# Editing a nanobody against an Amycolatopsis DUF2188 protein

The target is a DUF2188 domain-containing protein from Amycolatopsis, possibly just one domain of it.

Target sequence: MKCTVYWVSPLLGSWDVRRMGQVVSHHGRKREAVRAAAGLARRDRPSLLQIQRRDGSIESRRVYRRGAPVPGG

Starting nanobody: EVQLVESGGGLVQAGGSLRLSCAASGFTVSDNVMGWYRQAPGKQRVVVASIILDSFTDYSNSVKGRFTISRDNAKNTVYLQMNSLKPEDTAVYYCAKIKEENGVFDPNDKAYWGQGTQVTVSS

Backbone model:
């Protein structure tokens, strides 16, 4: 089973959302890119979202695991 | 209790191979982000490989193509296969459970580490 990897990456004055290396949207503001990427990643579990800083280093990673809600707990 | 026990380190000549093992107890390795870190003398501990979810793996540029992280879920064990070893790979290697908060983690953030295993690569 292979996870889907999303990136929020800087591009000149803006931000790209990438899915498995391909750009799927562009955003002027980082938080808009993060919101979009998180929405996609949550629906495409299991997935990993990697969020970059302007210098290209990784600011944070988010893991969205496959799984149903655990009934009763 | 959470416990990580590394093994498989030793002295090896440049160009050689080693396989490190990390036996985990107190948690399930497949439910966690696991990694291998190394610390060379006088240097900071840095991540060299991580395994996330079922099979996503990530490597530092210095080891990519030479090292392979894997796991055996039945044995609750994580491995690091190290090929084409160089003297620069000499370090104490640590198995790590990388800390997460609601699935969020930073590759440079804190982890729970084992005691480490020494790898020495001679020229």
């Amino acid at each position: 089973m292979k996870c889907t990897v999303y990136w929020v990456s800087p591009l000149l004055g803006s931000w790209d959302v990438r899915r498995m290396g391909q750009v799927v949207s562009h955003h002027g503001r980082k938080r808009e890119a993060v919101r979009a990427a998180a929405g996609l990643a949550r629906r495409d579990r299991p997935s990993l979202l990697q969020i970059q800083r302007r210098d290209g280093s990784i600011e944070s990673r988010r893991v969205y695991r496959r799984g149903a809600p655990v009934p009763g707990g | 209790e959470v416990q990580l026990v590394e093994s498989g380190g030793g002295l090896v000549q440049a160009g050689g191979s080693l396989r490190l093992s990390c036996a985990a107890s107190g948690f399930t390795v497949s439910d966690n982000v696991m990694g291998w870190y190394r610390q060379a003398p006088g240097k900071q501990r840095v991540v060299v490989a991580s395994i996330i979810l079922d099979s996503f793996t990530d490597y530092s540029n210095s080891v990519k193509g030479r090292f392979t992280i894997s796991r055996d879920n039945a044995k609750n064990t994580v491995y690091l296969q190290m090929n084409s070893l160089k003297p620069e790979d000499t370090a104490v290697y640590y198995c790590a459970k990388i800390k997460e908060e609601n699935g969020v983690f930073d590759p440079n953030d804190k982890a729970y580490w084992g005691q480490g295993t020494q790898v020495t690569v001679s020229s």

The site includes the target's strand from E59 to Y64, strand residues V5, L48 and Q50, and loop residues such as C3, R45, P46 and R65. Numbering runs sequentially along each chain and follows no antibody scheme.

Every structure and outcome here is computed, and none is measured. Each variant is built on the working design, the best so far, and compared with it.

## F56L/P107S

How does F56L/P107S affect the starting binder? The variant probably underperforms it. Leucine removes an aromatic ring from CDR2, and serine frees the CDR3 backbone. Neither design is placed reliably on the target, so contacts cannot explain the difference.

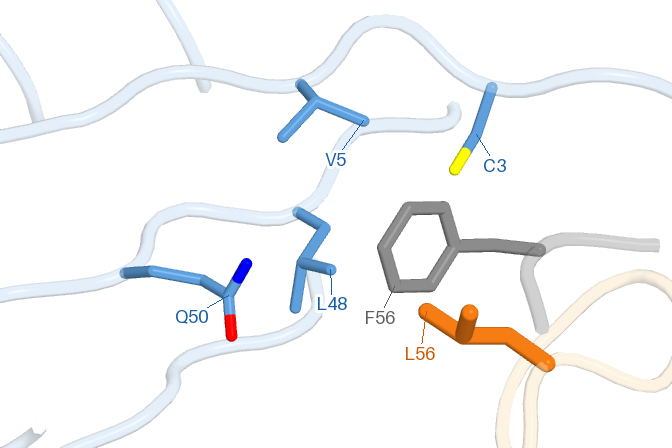
F56L beside target C3, V5, L48 and Q50, with the old side chain gray, the new one orange and the target's residues blue. Throughout, dashed lines are the polar contacts of just the one model drawn; the description keeps to bonds found in a majority of the models.

## F56Y/P107Y

Could F56Y/P107Y cost the binder some grip? No, the predicted grip tightens, and a definite pose appears. Binder Y56 rests against target C3, V5 and L48. Binder Y107 lies against target R61 and V63 and forms a backbone hydrogen bond with R61. Proline lacks an amide hydrogen, so tyrosine may pair better with a strand, though either edit could drive the gain. Both enter the working design.

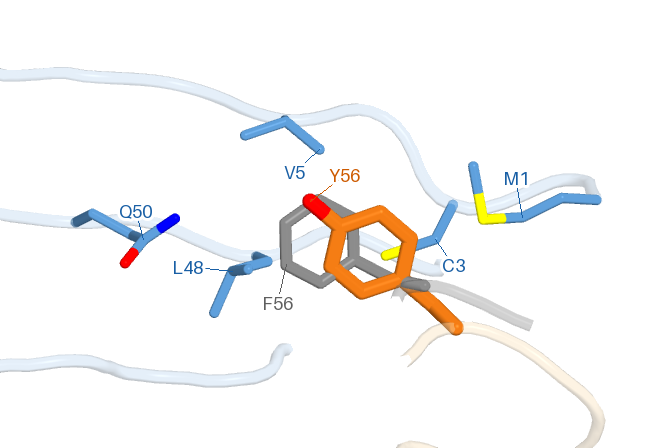
F56Y beside target M1, C3, V5, L48 and Q50.

## Y56F/N108G

Any binding penalty from Y56F/N108G? Yes, a penalty is predicted, and the pose becomes uncertain. The binder loses the hydroxyl from its ring beside target C3, V5 and L48, and the asparagine that meets target S60. Either loss, or glycine's flexibility, could be responsible.

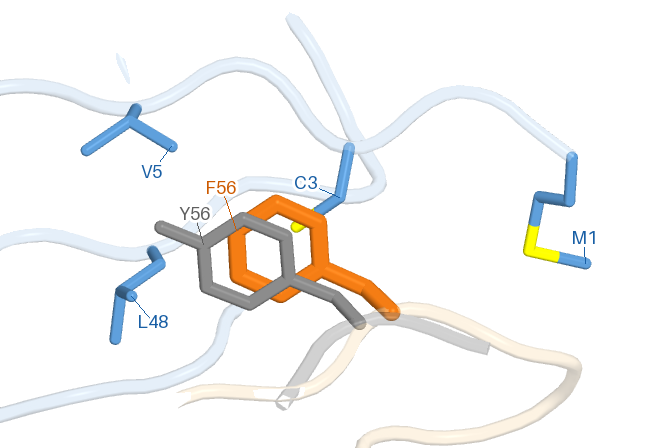
Y56F beside target M1, C3, V5 and L48.

## I52P/L53I

How does I52P/L53I compare with the working design? It probably falls far short, and has no dependable pose. Binder I52 covers the hydrophobic target residues L48 and V63, while binder L53 only grazes target P46. Proline may distort this part of CDR2, and the branched isoleucine may add strain.

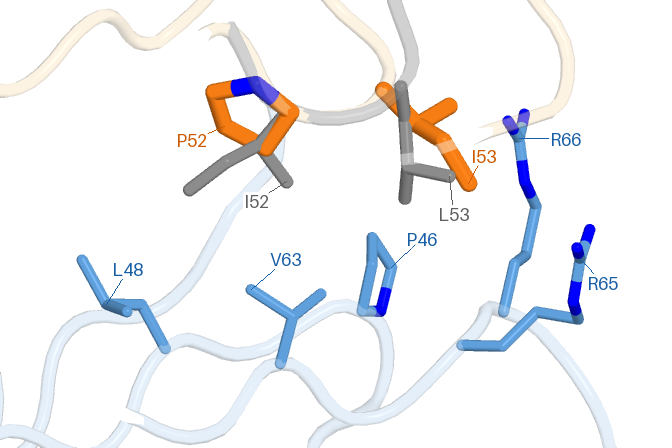
I52P/L53I laid onto the earlier design's pose, with target P46, L48, V63, R65 and R66.

## Y59F/E100P

Could Y59F/E100P loosen the binder's hold? Yes, the modelled hold loosens, and the pose is unresolved. Binder Y59 only brushes target R61, but binder E100 forms a salt bridge with target R65. Proline removes that charge and constrains CDR3, a plausible cause that this pair does not isolate.

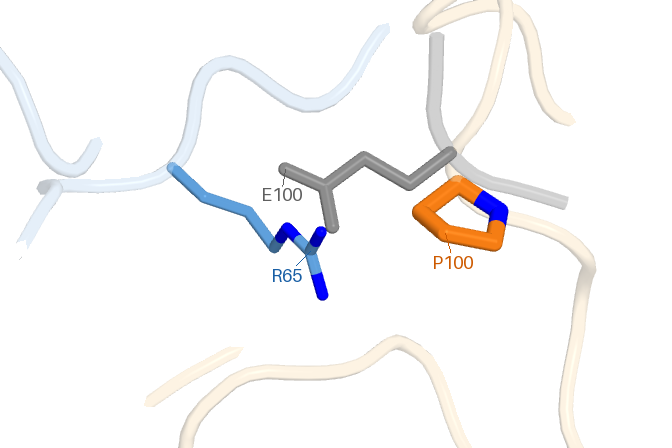
E100P beside target R65.

## V33W/F105L/Y107E

Any penalty from V33W/F105L/Y107E? None is predicted, and no bonus either. Binder W33 reaches target R61 and R62 as well as V63. Binder L105 keeps phenylalanine's contacts with target V63 and R65. Binder E107 trades ring packing for a salt bridge with target R61, and both CDR3 positions retain their backbone bonds.

Elsewhere, binder Y56 gains a hydrogen bond to target Q50 but leaves C3, and binder I52 leaves target V63. Such gains and losses may cancel. The working design stays unchanged.

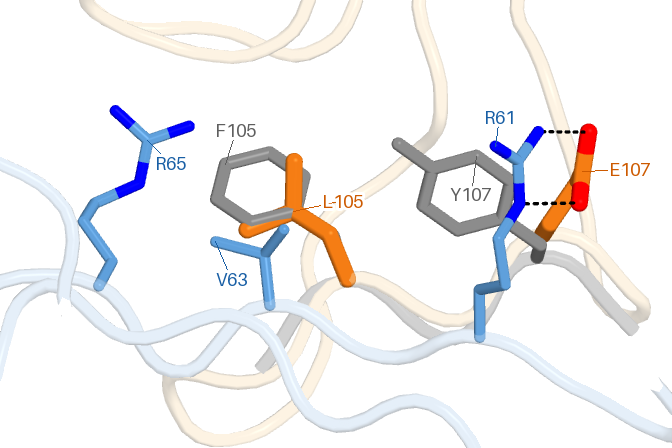
F105L/Y107E beside target R61, V63 and R65.

## V104G/F105D

What does V104G/F105D do to the binder? It probably performs far worse, with no settled pose. Glycine removes the side chain touching target Y64, and aspartate puts a charge where a ring covers target V63 and R65. Since leucine is tolerated at binder position 105, hydrophobic character may matter more there than aromaticity.

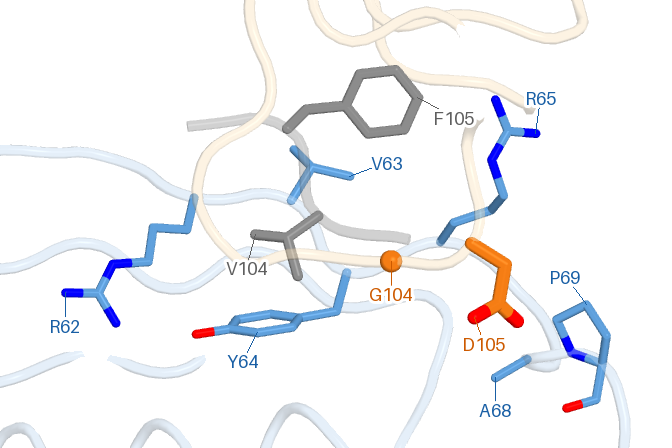
V104G/F105D laid onto the earlier design's pose, with target R62 through R65, A68 and P69.

## V33Y/Y56F/N108G

Could V33Y/Y56F/N108G weaken the grip? Yes, the predicted grip weakens sharply, leaving no reliable pose. The drop exceeds that of Y56F/N108G, suggesting an added cost when tyrosine replaces the valine against target V63. Size alone is a poor explanation, because tryptophan fits there alongside other edits.

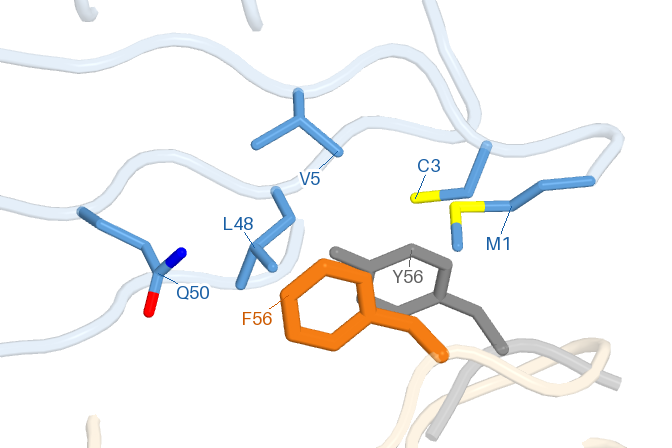
Y56F beside target M1, C3, V5, L48 and Q50.

## Y107P/N108G

Any binding cost to Y107P/N108G? Yes, a computed cost, and the pose shifts. Binder P107 touches target I58 in place of R61 and V63, and the backbone bond is gone. Binder G108 no longer meets target S60. Proline may interrupt strand pairing, with glycine loosening the loop further.

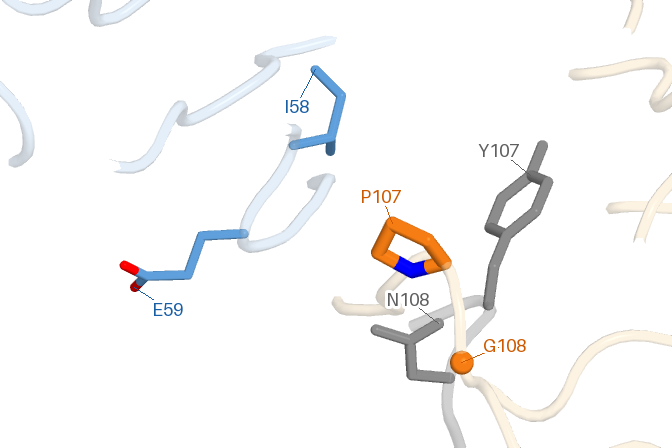
Y107P/N108G near target I58 and E59, with the old binder laid onto the new pose.

## D31Y/L53F/G103H

How does D31Y/L53F/G103H compare with the working design? It probably outperforms it. Binder F53 lies against target P46, V63 and R65, where leucine only skims P46. Binder Y31 keeps its backbone bond to target R65 and reaches V70 and P71. Binder H103 retains backbone pairing with target R65, though a bond to R45 drops out. Fuller packing may explain the gain, and all three edits carry forward.

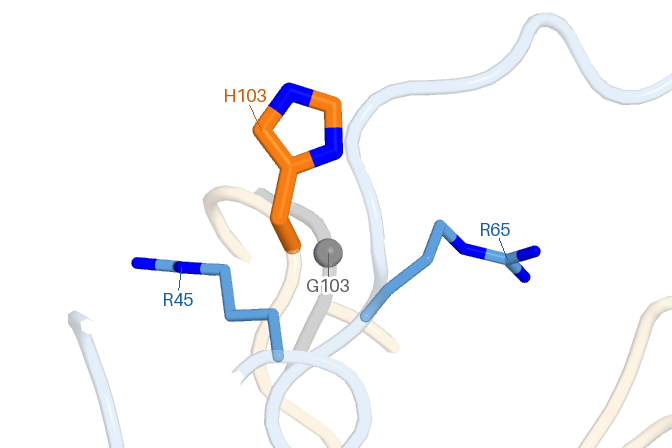
G103H beside target R45 and R65.

## Y31D/F53L/Y107G

Could Y31D/F53L/Y107G cost some grip? Yes, the expected grip loosens greatly, and the binder shifts. Its D31 gives up target V70 and P71, its L53 retains only target V63, and its G107 makes no lasting contact. Removing these rings together probably strips away too much packing, along with the backbone bond to target R61.

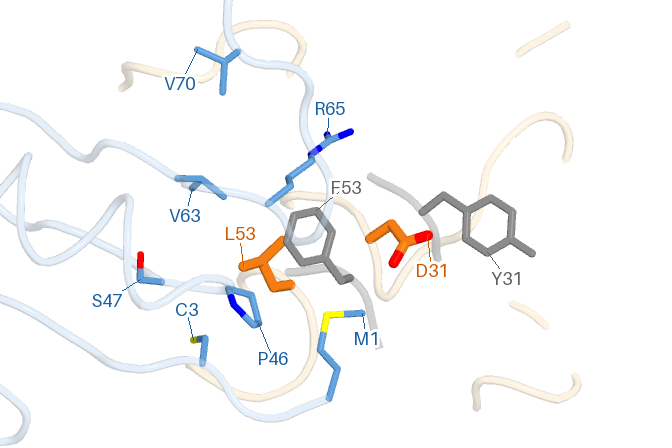
Y31D/F53L with target residues including P46, V63, R65 and V70.

## Y31V/Y107I

Any penalty from Y31V/Y107I? Yes, a large predicted one, with no clear pose. Short, branched side chains replace the rings that meet target V70 and P71 in one place, R61 and V63 in the other. Hydrophobicity alone seems insufficient at one or both positions.

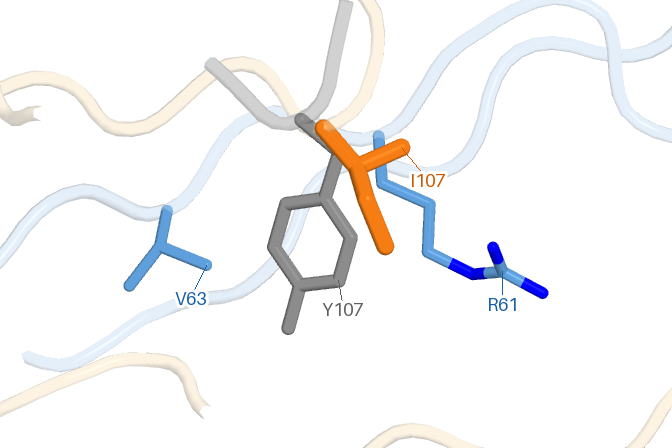
Y107I beside target R61 and V63.

## F53D/D106W

How does the binder fare with F53D/D106W? Probably far worse, and its placement becomes doubtful. Aspartate might complement target R65, but it is a poor substitute for a ring over nonpolar P46 and V63. Tryptophan also adds bulk and removes a negative charge near target R61 and R62.

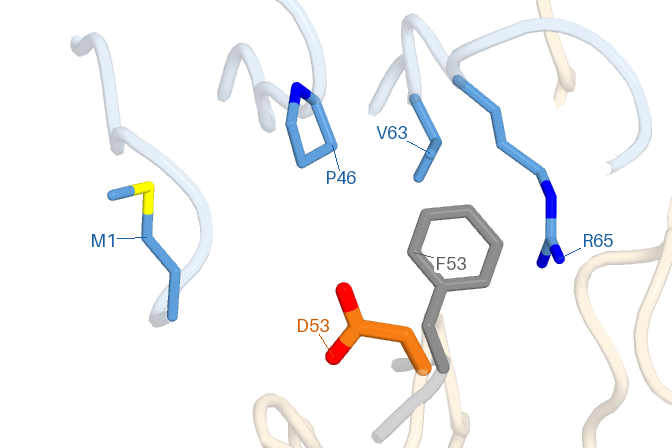
F53D beside target M1, P46, V63 and R65.

## F53L/H103G/D106N

Could F53L/H103G/D106N loosen the hold? Yes, the modelled hold is far weaker, and the pose uncertain. The binder loses its ring over target P46, V63 and R65, gains flexibility where its backbone pairs with R65, and sheds a charge near target R61 and R62. Any of these could contribute.

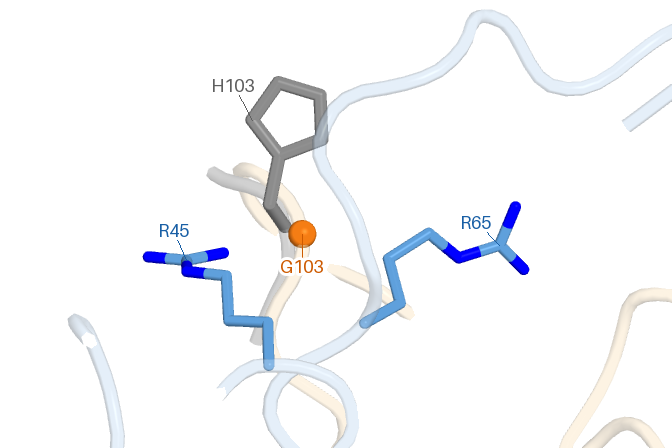
H103G beside target R45 and R65.

## H103G/Y107L

Any binding penalty from H103G/Y107L? Yes, a heavy one is expected, and no firm pose emerges. In the working design these positions bond to the backbones of target R65 and R61. Glycine makes the R65 bond in an earlier design, so losing the tyrosine ring may matter more, although the edits are not separated.

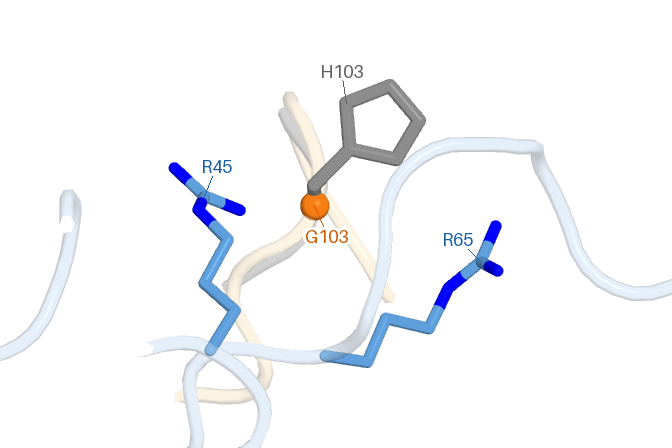
H103G with target R45 and R65.

## I52L/D106K/Y107W

How does I52L/D106K/Y107W compare with the working design? It probably trails far behind, without a trustworthy pose. Leucine reshapes the contact with target L48 and V63, lysine brings positive charge toward target R61 and R62, and tryptophan enlarges the ring beside R61. Repulsion and poor fit are both plausible.

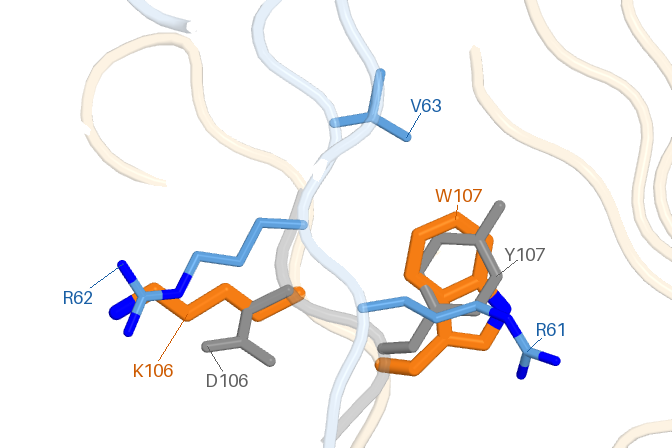
D106K/Y107W beside target R61, R62 and V63.

## I52E/Y56F/D58G

Could I52E/Y56F/D58G cost the binder its grip? The predicted grip does loosen greatly, and the pose is undefined. Glutamate brings charge to the hydrophobic target residues L48 and V63, and glycine removes binder D58's salt bridge with target R61. Both look unfavorable, and the ring beside target C3 and V5 also loses its hydroxyl.

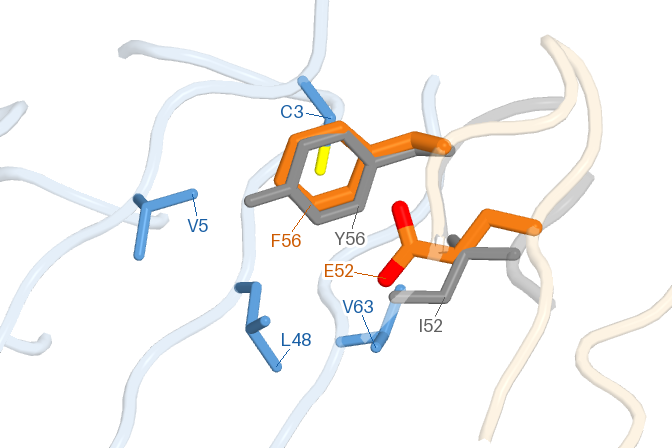
I52E/Y56F laid onto the earlier design's pose, with target C3, V5, L48 and V63.

## I52K/D58V

Any cost to I52K/D58V? Yes, a steep computed cost, with no convincing pose. Lysine puts a positive charge by target L48 and V63, and valine cannot form the salt bridge with target R61. The patch may disfavor either charge, but both variants testing that also remove binder D58.

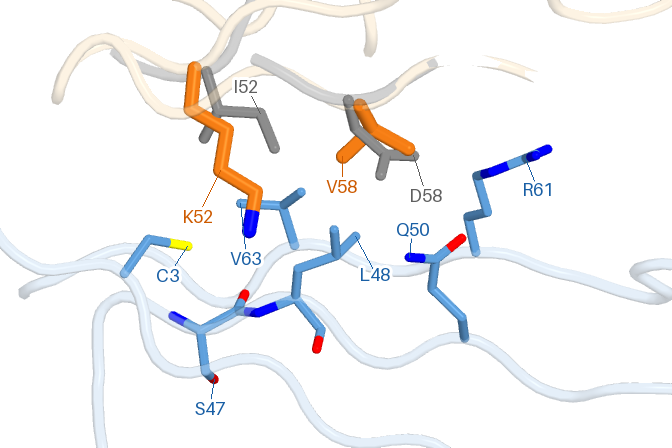
I52K/D58V laid onto the earlier design's pose, with target residues including L48, R61 and V63.

## Y31D/K110V

How does Y31D/K110V affect the binder? The variant probably outperforms the working design. Binder D31 gives up target V70 and P71 but adds a salt bridge to its backbone bond with target R65, while binder N108 leaves target S60. Neither residue at binder position 110 makes a lasting contact, though removing lysine may help near an arginine-rich site. The credit cannot be divided, and both edits are kept.

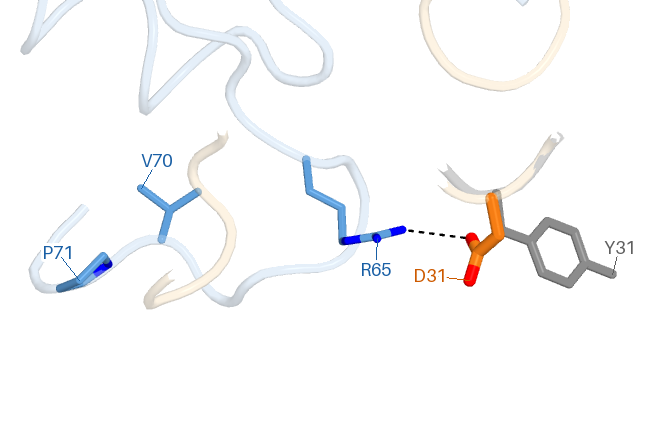
Y31D beside target R65, V70 and P71.

## What the target wants from a binder

The best design carries L53F/F56Y/G103H/P107Y/K110V relative to the start. It is predicted to bind far better, with moderate confidence in the interface.

Final sequence: EVQLVESGGGLVQAGGSLRLSCAASGFTVSDNVMGWYRQAPGKQRVVVASIIFDSYTDYSNSVKGRFTISRDNAKNTVYLQMNSLKPEDTAVYYCAKIKEENHVFDYNDVAYWGQGTQVTVSS

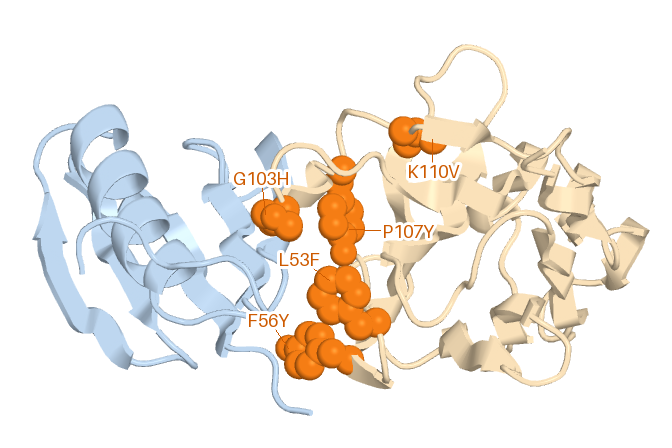
The final complex, with the target pale blue, the binder pale orange and side chains that differ from the start as orange spheres.

The predictions favor a CDR3 that pairs along the target's backbone, with binder H103, F105 and Y107 bonding to target R65, V63 and R61 respectively. Hydrophobic side chains suit binder positions 104 and 105. Tyrosine suits 107, where glutamate is also tolerated in one combination.

They also favor nonpolar cover for the neighboring surface: binder V33 and I52 on target V63, with I52 also on target L48, binder F53 across target P46, V63 and R65, and binder Y56 on target C3 and V5. Acidic side chains complement the arginines, with binder D31 and E100 meeting target R65 and binder D58 meeting target R61.

The predictions disfavor variants with charge at binder positions 52, 53 or 105, proline at 52, 100 or 107, or glycine in place of a contacting side chain. Because every variant combines edits, these preferences remain inferences about individual positions.